Mutating a minibinder against a bacterial peptidase A2 protein

The target was a bacterial peptidase A2 domain-containing protein, and the sequence used may cover just one domain. The site centred on an exposed beta strand and the loops and helix beside it.

Target sequence: MGLTSAVISISNLYNSKLRQTDNFLVDSGASLTVVPENIWKKLKIKPESEVFIHLANGKVLKRKTGFAKVKYLEKEVPTQVILGESDDSKLLGVLTLEEMGLILNPLKRTLEQNEIRM

Starting binder, 80 residues: DEFFRLVMEALARYRAPPEVRRDFRELYFRHRDDLESLEVHLFRGEDFFIAIFIVRTKRGRRRTFTYVQDPNGRLGKREQ

Predicted structure:
């Protein structure tokens, strides 16, 4: 049972010229896609939000998040990504990616307007 | 407990509507003994607010609750 990887494209939600294609580990158990610090800083993804995660073992995670577009399997969706640290793995959260796209696509115009005023 | 306190403090900081705070409290205590995971995603812009609660029980049931407050202060909610 080994990890698989996938080539994905990540871009700044508000500026599609800021993008990068890279190999990410596909993690069927991950809730969100994790983007390491060098990538999200290069893409100028802002820390705009937070996620709080309660795990089964009682562990609590708190992470800063930002918005991005992720292209995977020829499908590009807006999503929330965890703004990882420099040594974090590049992880693709496949299940959450599709769900976040459904939530965030209708809000895309609102998010773009809010970013301009921020 | 730590998670509940942390999230309730964040909901206050994000100025979440009372219904959102009430629903989180109910969701947390309903499921706390059977959680596989509970995720709380919070975002507040200048004129809108978003909260997303994703709960997964140990039996694998997954439910998503989405709250969107628009610029007029009207709160929409959706369950999936």
């Amino acid at each position: 049972m080994g990890l698989t990887s996938a080539v994905i494209s990540i871009s700044n939600l508000y500026n599609s010229k800021l993008r990068q294609t890279d190999n990410f580990l596909v993690d069927s158990g991950a809730s969100l896609t994790v983007v390491p610090e060098n990538i999200w800083k290069k893409l100028k993804i802002k820390p705009e939000s937070e996620v709080f995660i309660h795990l089964a073992n009682g562990k609590v995670l708190k992470r800063k998040t930002g918005f991005a577009k992720v292209k995977y399997l020829e499908k590009e969706v807006p999503t929330q990504v965890i703004l990882g640290e420099s040594d974090d793995s590049k992880l693709l959260g496949v299940l959450t990616l599709e769900e976040m796209g459904l939530i965030l696509n209708p809000l895309k115009r609102t998010l773009e307007q809010n970013e301009i005023r921020m | 407990d730590e998670f509940f306190r942390l999230v309730m403090e964040a909901l206050a900081r994000y100025r979440a509507p009372p219904e959102v705070r009430r629903d989180f409290r109910e969701l947390y205590f309903r499921h706390r003994d059977d959680l596989e995971s509970l995720e709380v995603h919070l975002f507040r812009g200048e004129d809108f607010f978003i909260a997303i609660f994703i709960v997964r029980t140990k039996r694998g049931r997954r439910r998503t609750f989405t709250y969107v407050q628009d610029p007029n202060g009207r709160l929409g909610k959706r369950e999936q």

The binder's first strand paired with the target's backbone from Glu50 to Ala56, while its first helix lay over target Phe52. Each mutant was compared with its parent, the best design up to that point. All structures and binding effects here came from computer prediction, not from laboratory measurement.

The first mutant combined E39G, L42D and I52L. In the binder's first strand, Glu39 hydrogen bonded to target Ser31 and touched Ile53, while Leu42 paired with the backbone of target Glu50. Second-strand Ile52 rested against target Met100 and Ile103. The trio was expected to weaken the complex greatly. No reliable binding pose emerged, perhaps because glycine loosened the strand and aspartate brought negative charge near Glu50.

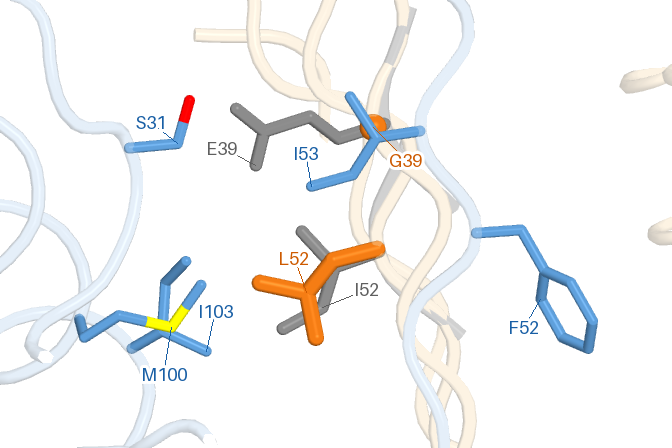
I52L and E39G, overlaid on the parent's pose with old side chains in gray and new in orange, near target Ser31, Ile53, Met100 and Ile103 in blue. Throughout, dashed lines are the polar contacts of just the one model drawn; some don't hold up in repeat predictions, and the text doesn't count them.

E39D, H41I and F43H all changed the first strand. Binder Glu39 contacted target Ser31 and Ile53, His41 touched target Leu32, Val51 and Met100, and Phe43 lay against target Glu48, Ser49, Phe67 and Leu111. The prediction indicated a better binder, and it became the parent. Asp39 kept only the Ile53 contact, Ile41 sat on Val51, and His43 hydrogen bonded to the Glu48 backbone. Isoleucine favors strands and may have steadied the pairing, though no single mutation could be credited.

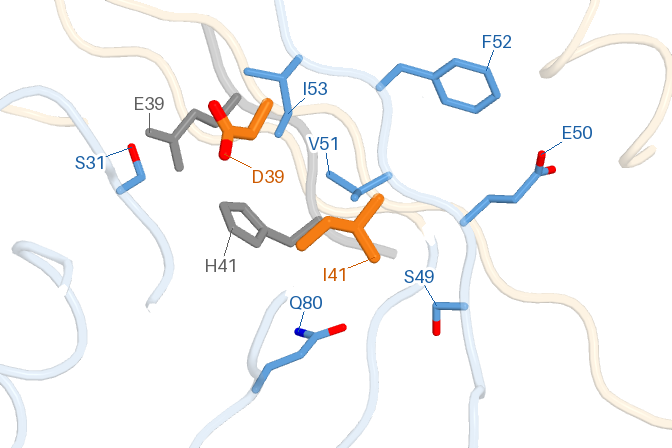
H41I and E39D with target Ser31, Val51, Ile53 and Gln80.

Next came L42V and R56G. Binder Leu42 paired with target Glu50 and touched Phe52, while second-strand Arg56 hydrogen bonded to the backbone of target Ser28 and leaned on Val94. Against the parent, this mutant was predicted to bind far more weakly. It could not be placed with confidence. Valine may have been too short to reach Phe52, or glycine may have destabilized the binder's sheet.

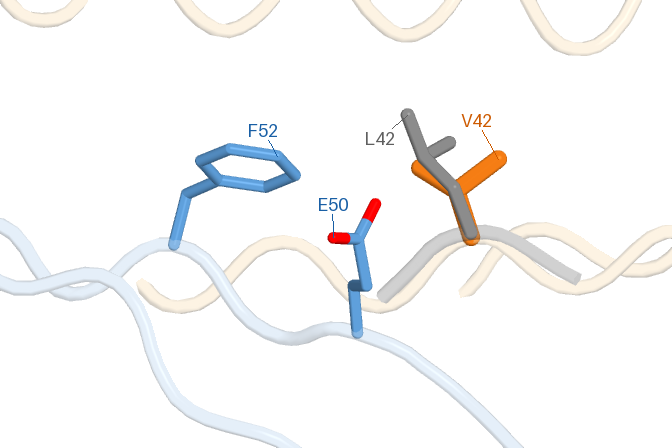
L42V beside target Glu50 and Phe52.

R56H alone replaced the same binder arginine, which reached target Ser28 and Val94. It was expected to strengthen the complex and was carried forward. His56 only grazed target Ser28 and Gly29, but binder Ile54 gained contact with target Ser31 and Leu32. Binder Arg62 took over the hydrogen bond to Ser28, giving up a salt bridge to target Glu98. The shorter side chain possibly let its neighbors settle against this target loop.

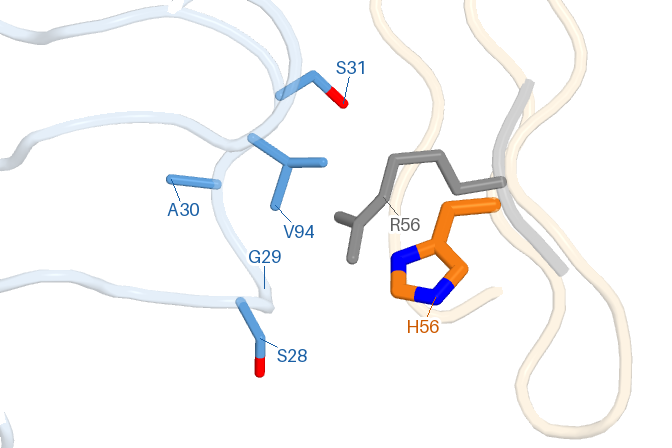
R56H with target Ser28, Gly29, Ser31 and Val94.

L38Q, V40A and H56D followed. First-strand Leu38 and Val40 made backbone hydrogen bonds to target His54 and Phe52, respectively, and binder His56 brushed target Ser28 and Gly29. As modelled, this was probably a much worse binder, with no dependable pose. Backbone bonds need no particular side chain, but they do need a well-formed strand, which losing two hydrophobic residues may have undermined.

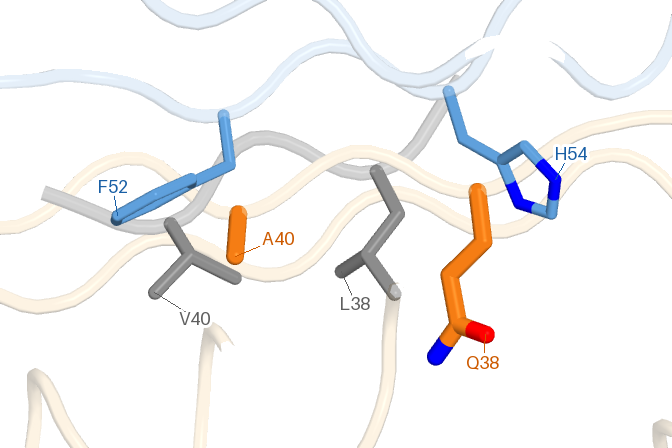
V40A and L38Q opposite target Phe52 and His54.

E36G altered the start of the binder's first strand, where Glu36 shared a backbone hydrogen bond with target Ala56. Compared with the parent, the mutant was predicted to bind more weakly. That bond survived, but contacts shifted elsewhere: binder Arg62 traded its hydrogen bonds to target Ser28 and Ser31 for the Glu98 salt bridge, and binder His56 bonded to Ser31 instead. Glycine's flexibility may have changed how the sheet sat.

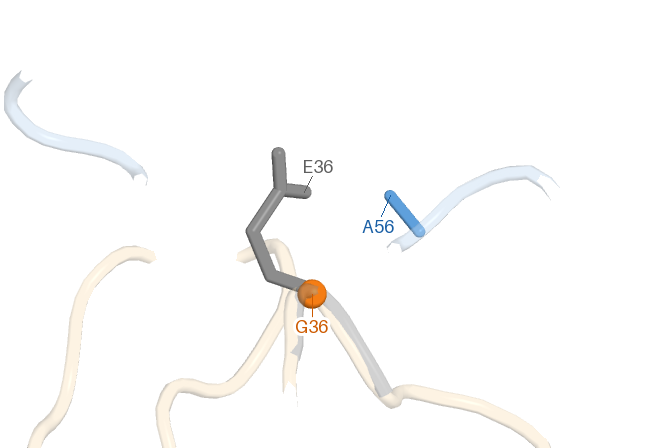
E36G next to target Ala56.

F3G and R62L changed two separate patches. Phe3, in the binder's first helix, nestled among target Phe52, Ile53, His54 and Val60. Third-strand Arg62 hydrogen bonded to target Ser28 and Ser31 and touched Val94. The pair was expected to weaken the complex severely, and no clear binding mode remained. Glycine cannot fill the space of an aromatic ring, and leucine's side chain cannot hydrogen bond, so either loss could have been responsible.

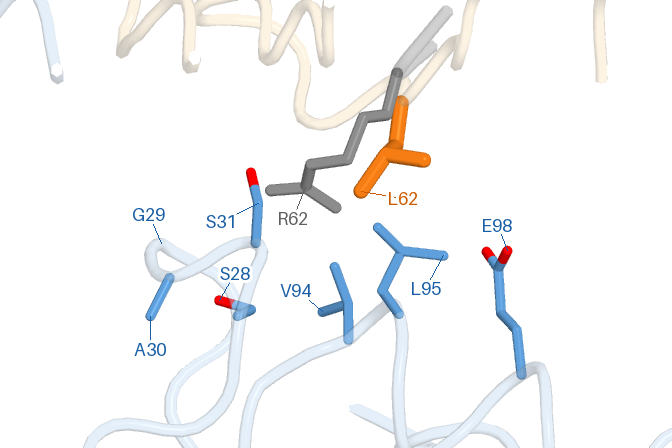
R62L with target Ser28, Ser31, Val94 and Glu98.

F3G and R62L then appeared with D39E, which lengthened the binder aspartate lying against target Ile53. This too was predicted to be a far worse binder, again without a trustworthy pose. Restoring the original glutamate evidently could not make up for the other two mutations.

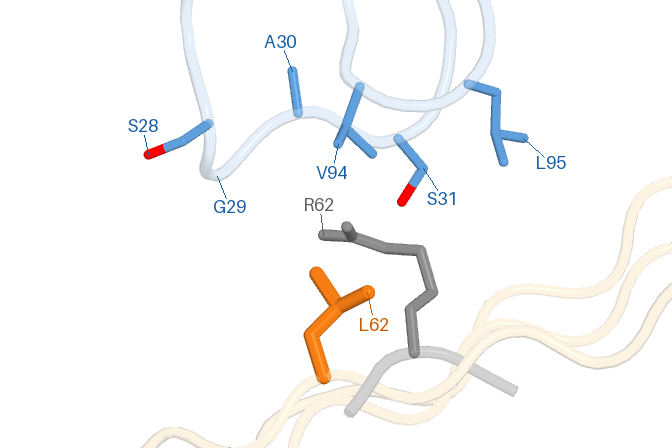
R62L with target Ser28, Ser31, Val94 and Leu95.

R13K came with I54V. First-helix Arg13 formed a salt bridge with target Glu50, close to the like-charged Lys62, and second-strand Ile54 touched target Ser31, Leu32 and Leu95. Relative to the parent, computed binding was much weaker. Lys13 kept the salt bridge, but Val54 reached only Ser31. Binder Arg62 lost its hold on that serine, while binder Asp39 gained a hydrogen bond to it. Poorer packing around the smaller valine was a plausible cause, though R13K could have contributed.

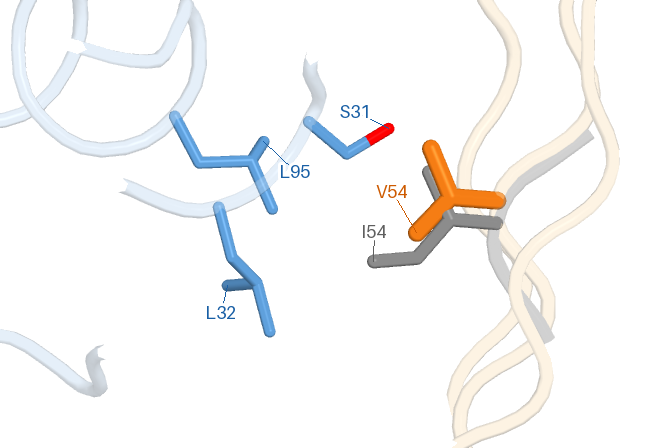
I54V facing target Ser31, Leu32 and Leu95.

Y14K and Y28E put charges on the binder's helices. Tyr14, in the first, lay against target Glu50 and hydrogen bonded to it, while Tyr28, in the second, skimmed target His54. The mutations were expected to weaken the complex sharply, and the binder's placement became uncertain. Lysine might seem a natural partner for Glu50, but the tyrosine rings may have supplied packing that charged side chains could not.

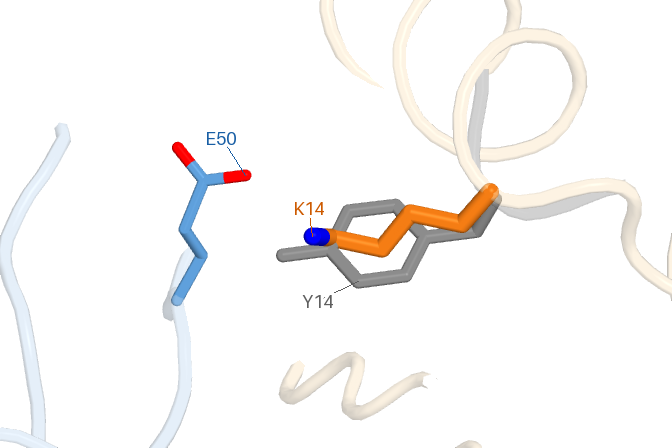
Y14K, overlaid on the parent's pose, near target Glu50.

I54M exchanged the branched binder residue touching target Ser31, Leu32 and Leu95 for a longer, more flexible one. The prediction pointed to a much worse binder. Met54 touched only Leu95, and binder Arg62 again parted from Ser31. Together with the valine mutant, this suggested that the position needed isoleucine's shape as well as its hydrophobicity.

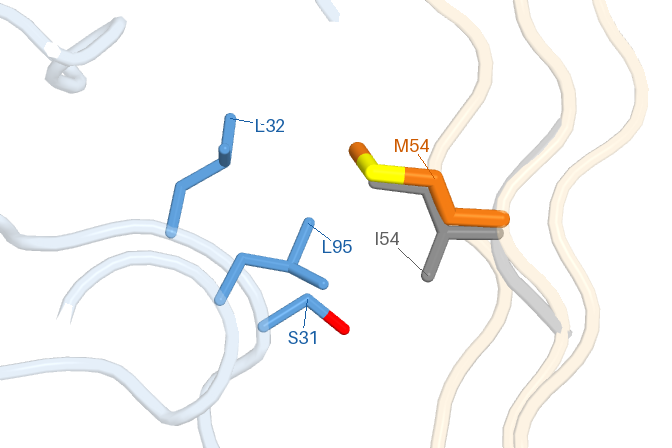
I54M facing target Ser31, Leu32 and Leu95.

D39E and I41H restored two starting residues, accompanied by R74N in the fourth strand. Binder Asp39 touched target Ile53, Ile41 touched target Val51 and Gln80, and Arg74 had no lasting target contact. Set against the parent, the mutant was predicted to bind far more weakly. Glu39 regained its hydrogen bond to target Ser31 and His41 met target Leu32 and Val51, but the binder shifted. Its Ile54 left Ser31 and Leu32, and its Arg62 lost the Ser31 hydrogen bond. The longer side chains may have competed with these residues for the same loop.

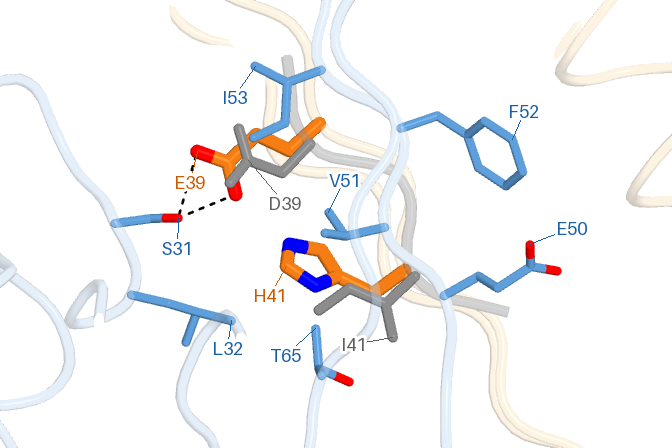
I41H and D39E with target Ser31, Leu32, Val51 and Ile53.

E36Q was paired with I52T. Binder Glu36 bonded to the backbone of target Ala56, and binder Ile52 by now only brushed target Gln80. The pair was expected to strengthen the complex, and this mutant became the parent. Gln36 kept the backbone bond, Thr52 made no persistent target contact, and binder Ile54 drew away from target Leu32 and Leu95. These contacts did not explain the gain.

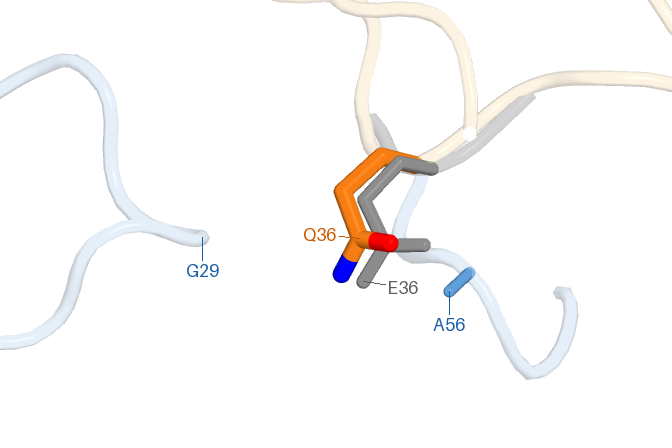
E36Q with target Gly29 and Ala56.

H43L replaced the binder's first-strand histidine, which hydrogen bonded to target Ser49 and the Glu48 backbone. By the prediction, this was probably a worse binder. Leu43 merely rested on Ser49, although binder Ile54 recovered its contacts with target Leu32 and Leu95. This polar end of the target strand seemed to prefer a hydrogen-bonding partner.

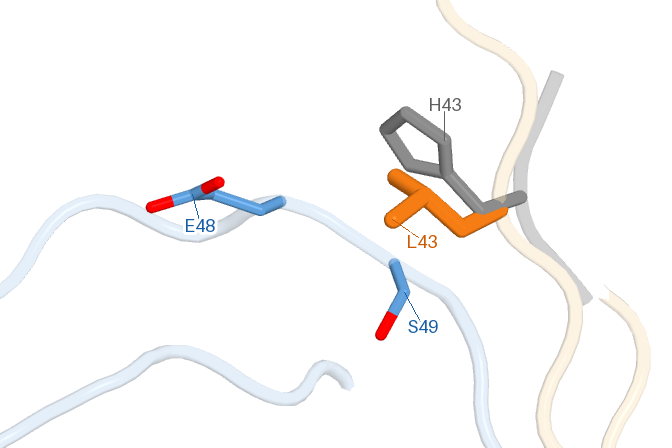
H43L beside target Glu48 and Ser49.

E2M changed a glutamate in the binder's first helix that lay against target Val60. Mutant and parent were predicted to bind about equally, so the parent stayed. Met2 also touched Val60, and binder Ile54 again reached target Leu32 and Leu95, without evident benefit. The carbon atoms of either side chain probably served Val60 well enough.

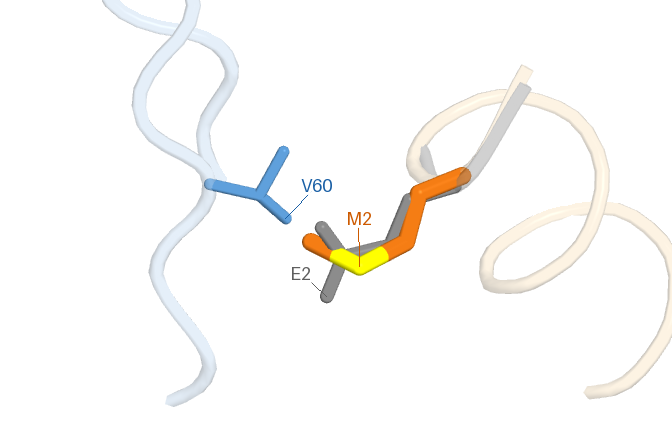
E2M next to target Val60.

F3I, Y14R and D39W were made together. Binder Phe3 sat among target Phe52, Ile53, His54 and Val60, Tyr14 bonded to target Glu50, and Asp39 touched target Ile53. The combination was expected to weaken the complex greatly, and it yielded no credible pose. Tryptophan may have crowded the strand interface, but the loss of two aromatic residues from the helix could equally have been the cause.

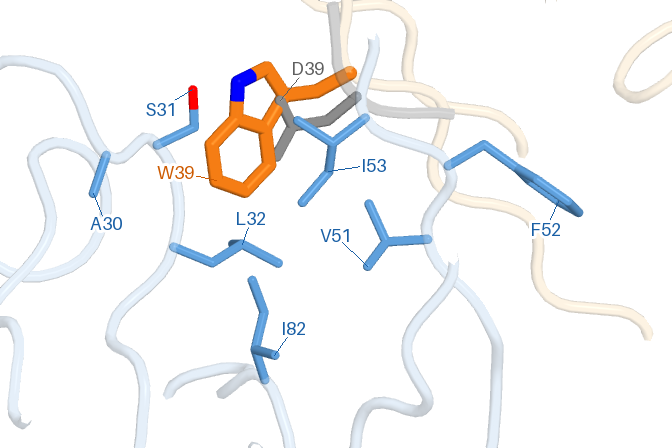
D39W among target Ser31, Leu32, Val51, Ile53 and Ile82.

Another mutant carried R13E, S37D and L42Y. Binder Arg13 formed the salt bridge to target Glu50, first-strand Ser37 lightly touched target Gly29, Ser31 and His54, and binder Leu42 paired with the Glu50 backbone. It was predicted to be a far worse binder and had no well-defined pose. Repulsion between Glu13 and Glu50 was a likely factor, though the added aspartate and bulky tyrosine could not be ruled out.

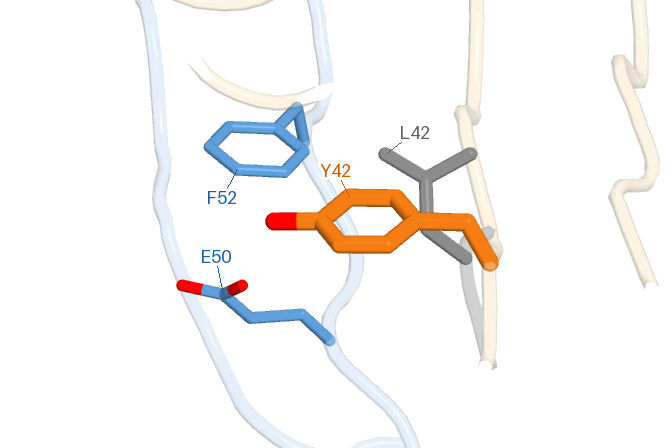
L42Y, overlaid on the parent's pose, near target Glu50 and Phe52.

The best design overall therefore carried E36Q, E39D, H41I, F43H, I52T and R56H. It was predicted to bind far better than the starting binder, with a confidently modelled interface.

Final sequence: DEFFRLVMEALARYRAPPEVRRDFRELYFRHRDDLQSLDVILHRGEDFFIATFIVHTKRGRRRTFTYVQDPNGRLGKREQ

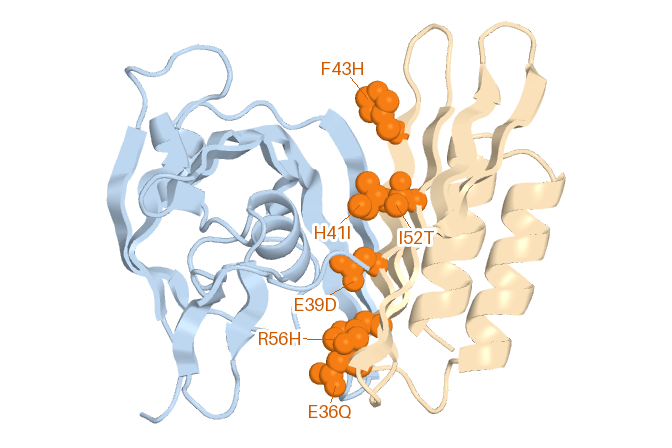
The final complex, with the target in pale blue, the binder in pale orange and side chains that differ from the start as orange spheres.

For this target, the predictions favored a binder strand whose positions 36, 38, 40 and 42 paired with the backbone of target Ala56, His54, Phe52 and Glu50. Along it, they preferred a short aspartate at 39 together with a branched isoleucine at 41, and a hydrogen-bonding histidine at 43. On the helix, the best design kept aromatic Phe3 and small hydrophobic Val7 and Ala10 over target Phe52, with Arg13 and Tyr14 engaging target Glu50. Near target Ser31, the favored arrangement was binder Ile54 and Arg62, with histidine rather than arginine at 56.

The predictions argued against glycine in the interface strands, a differently shaped side chain at binder position 54, and leucine at 43. More tentatively, since these mutations came in groups, they also disfavored removing the helix aromatics or placing negative charge near target Glu50.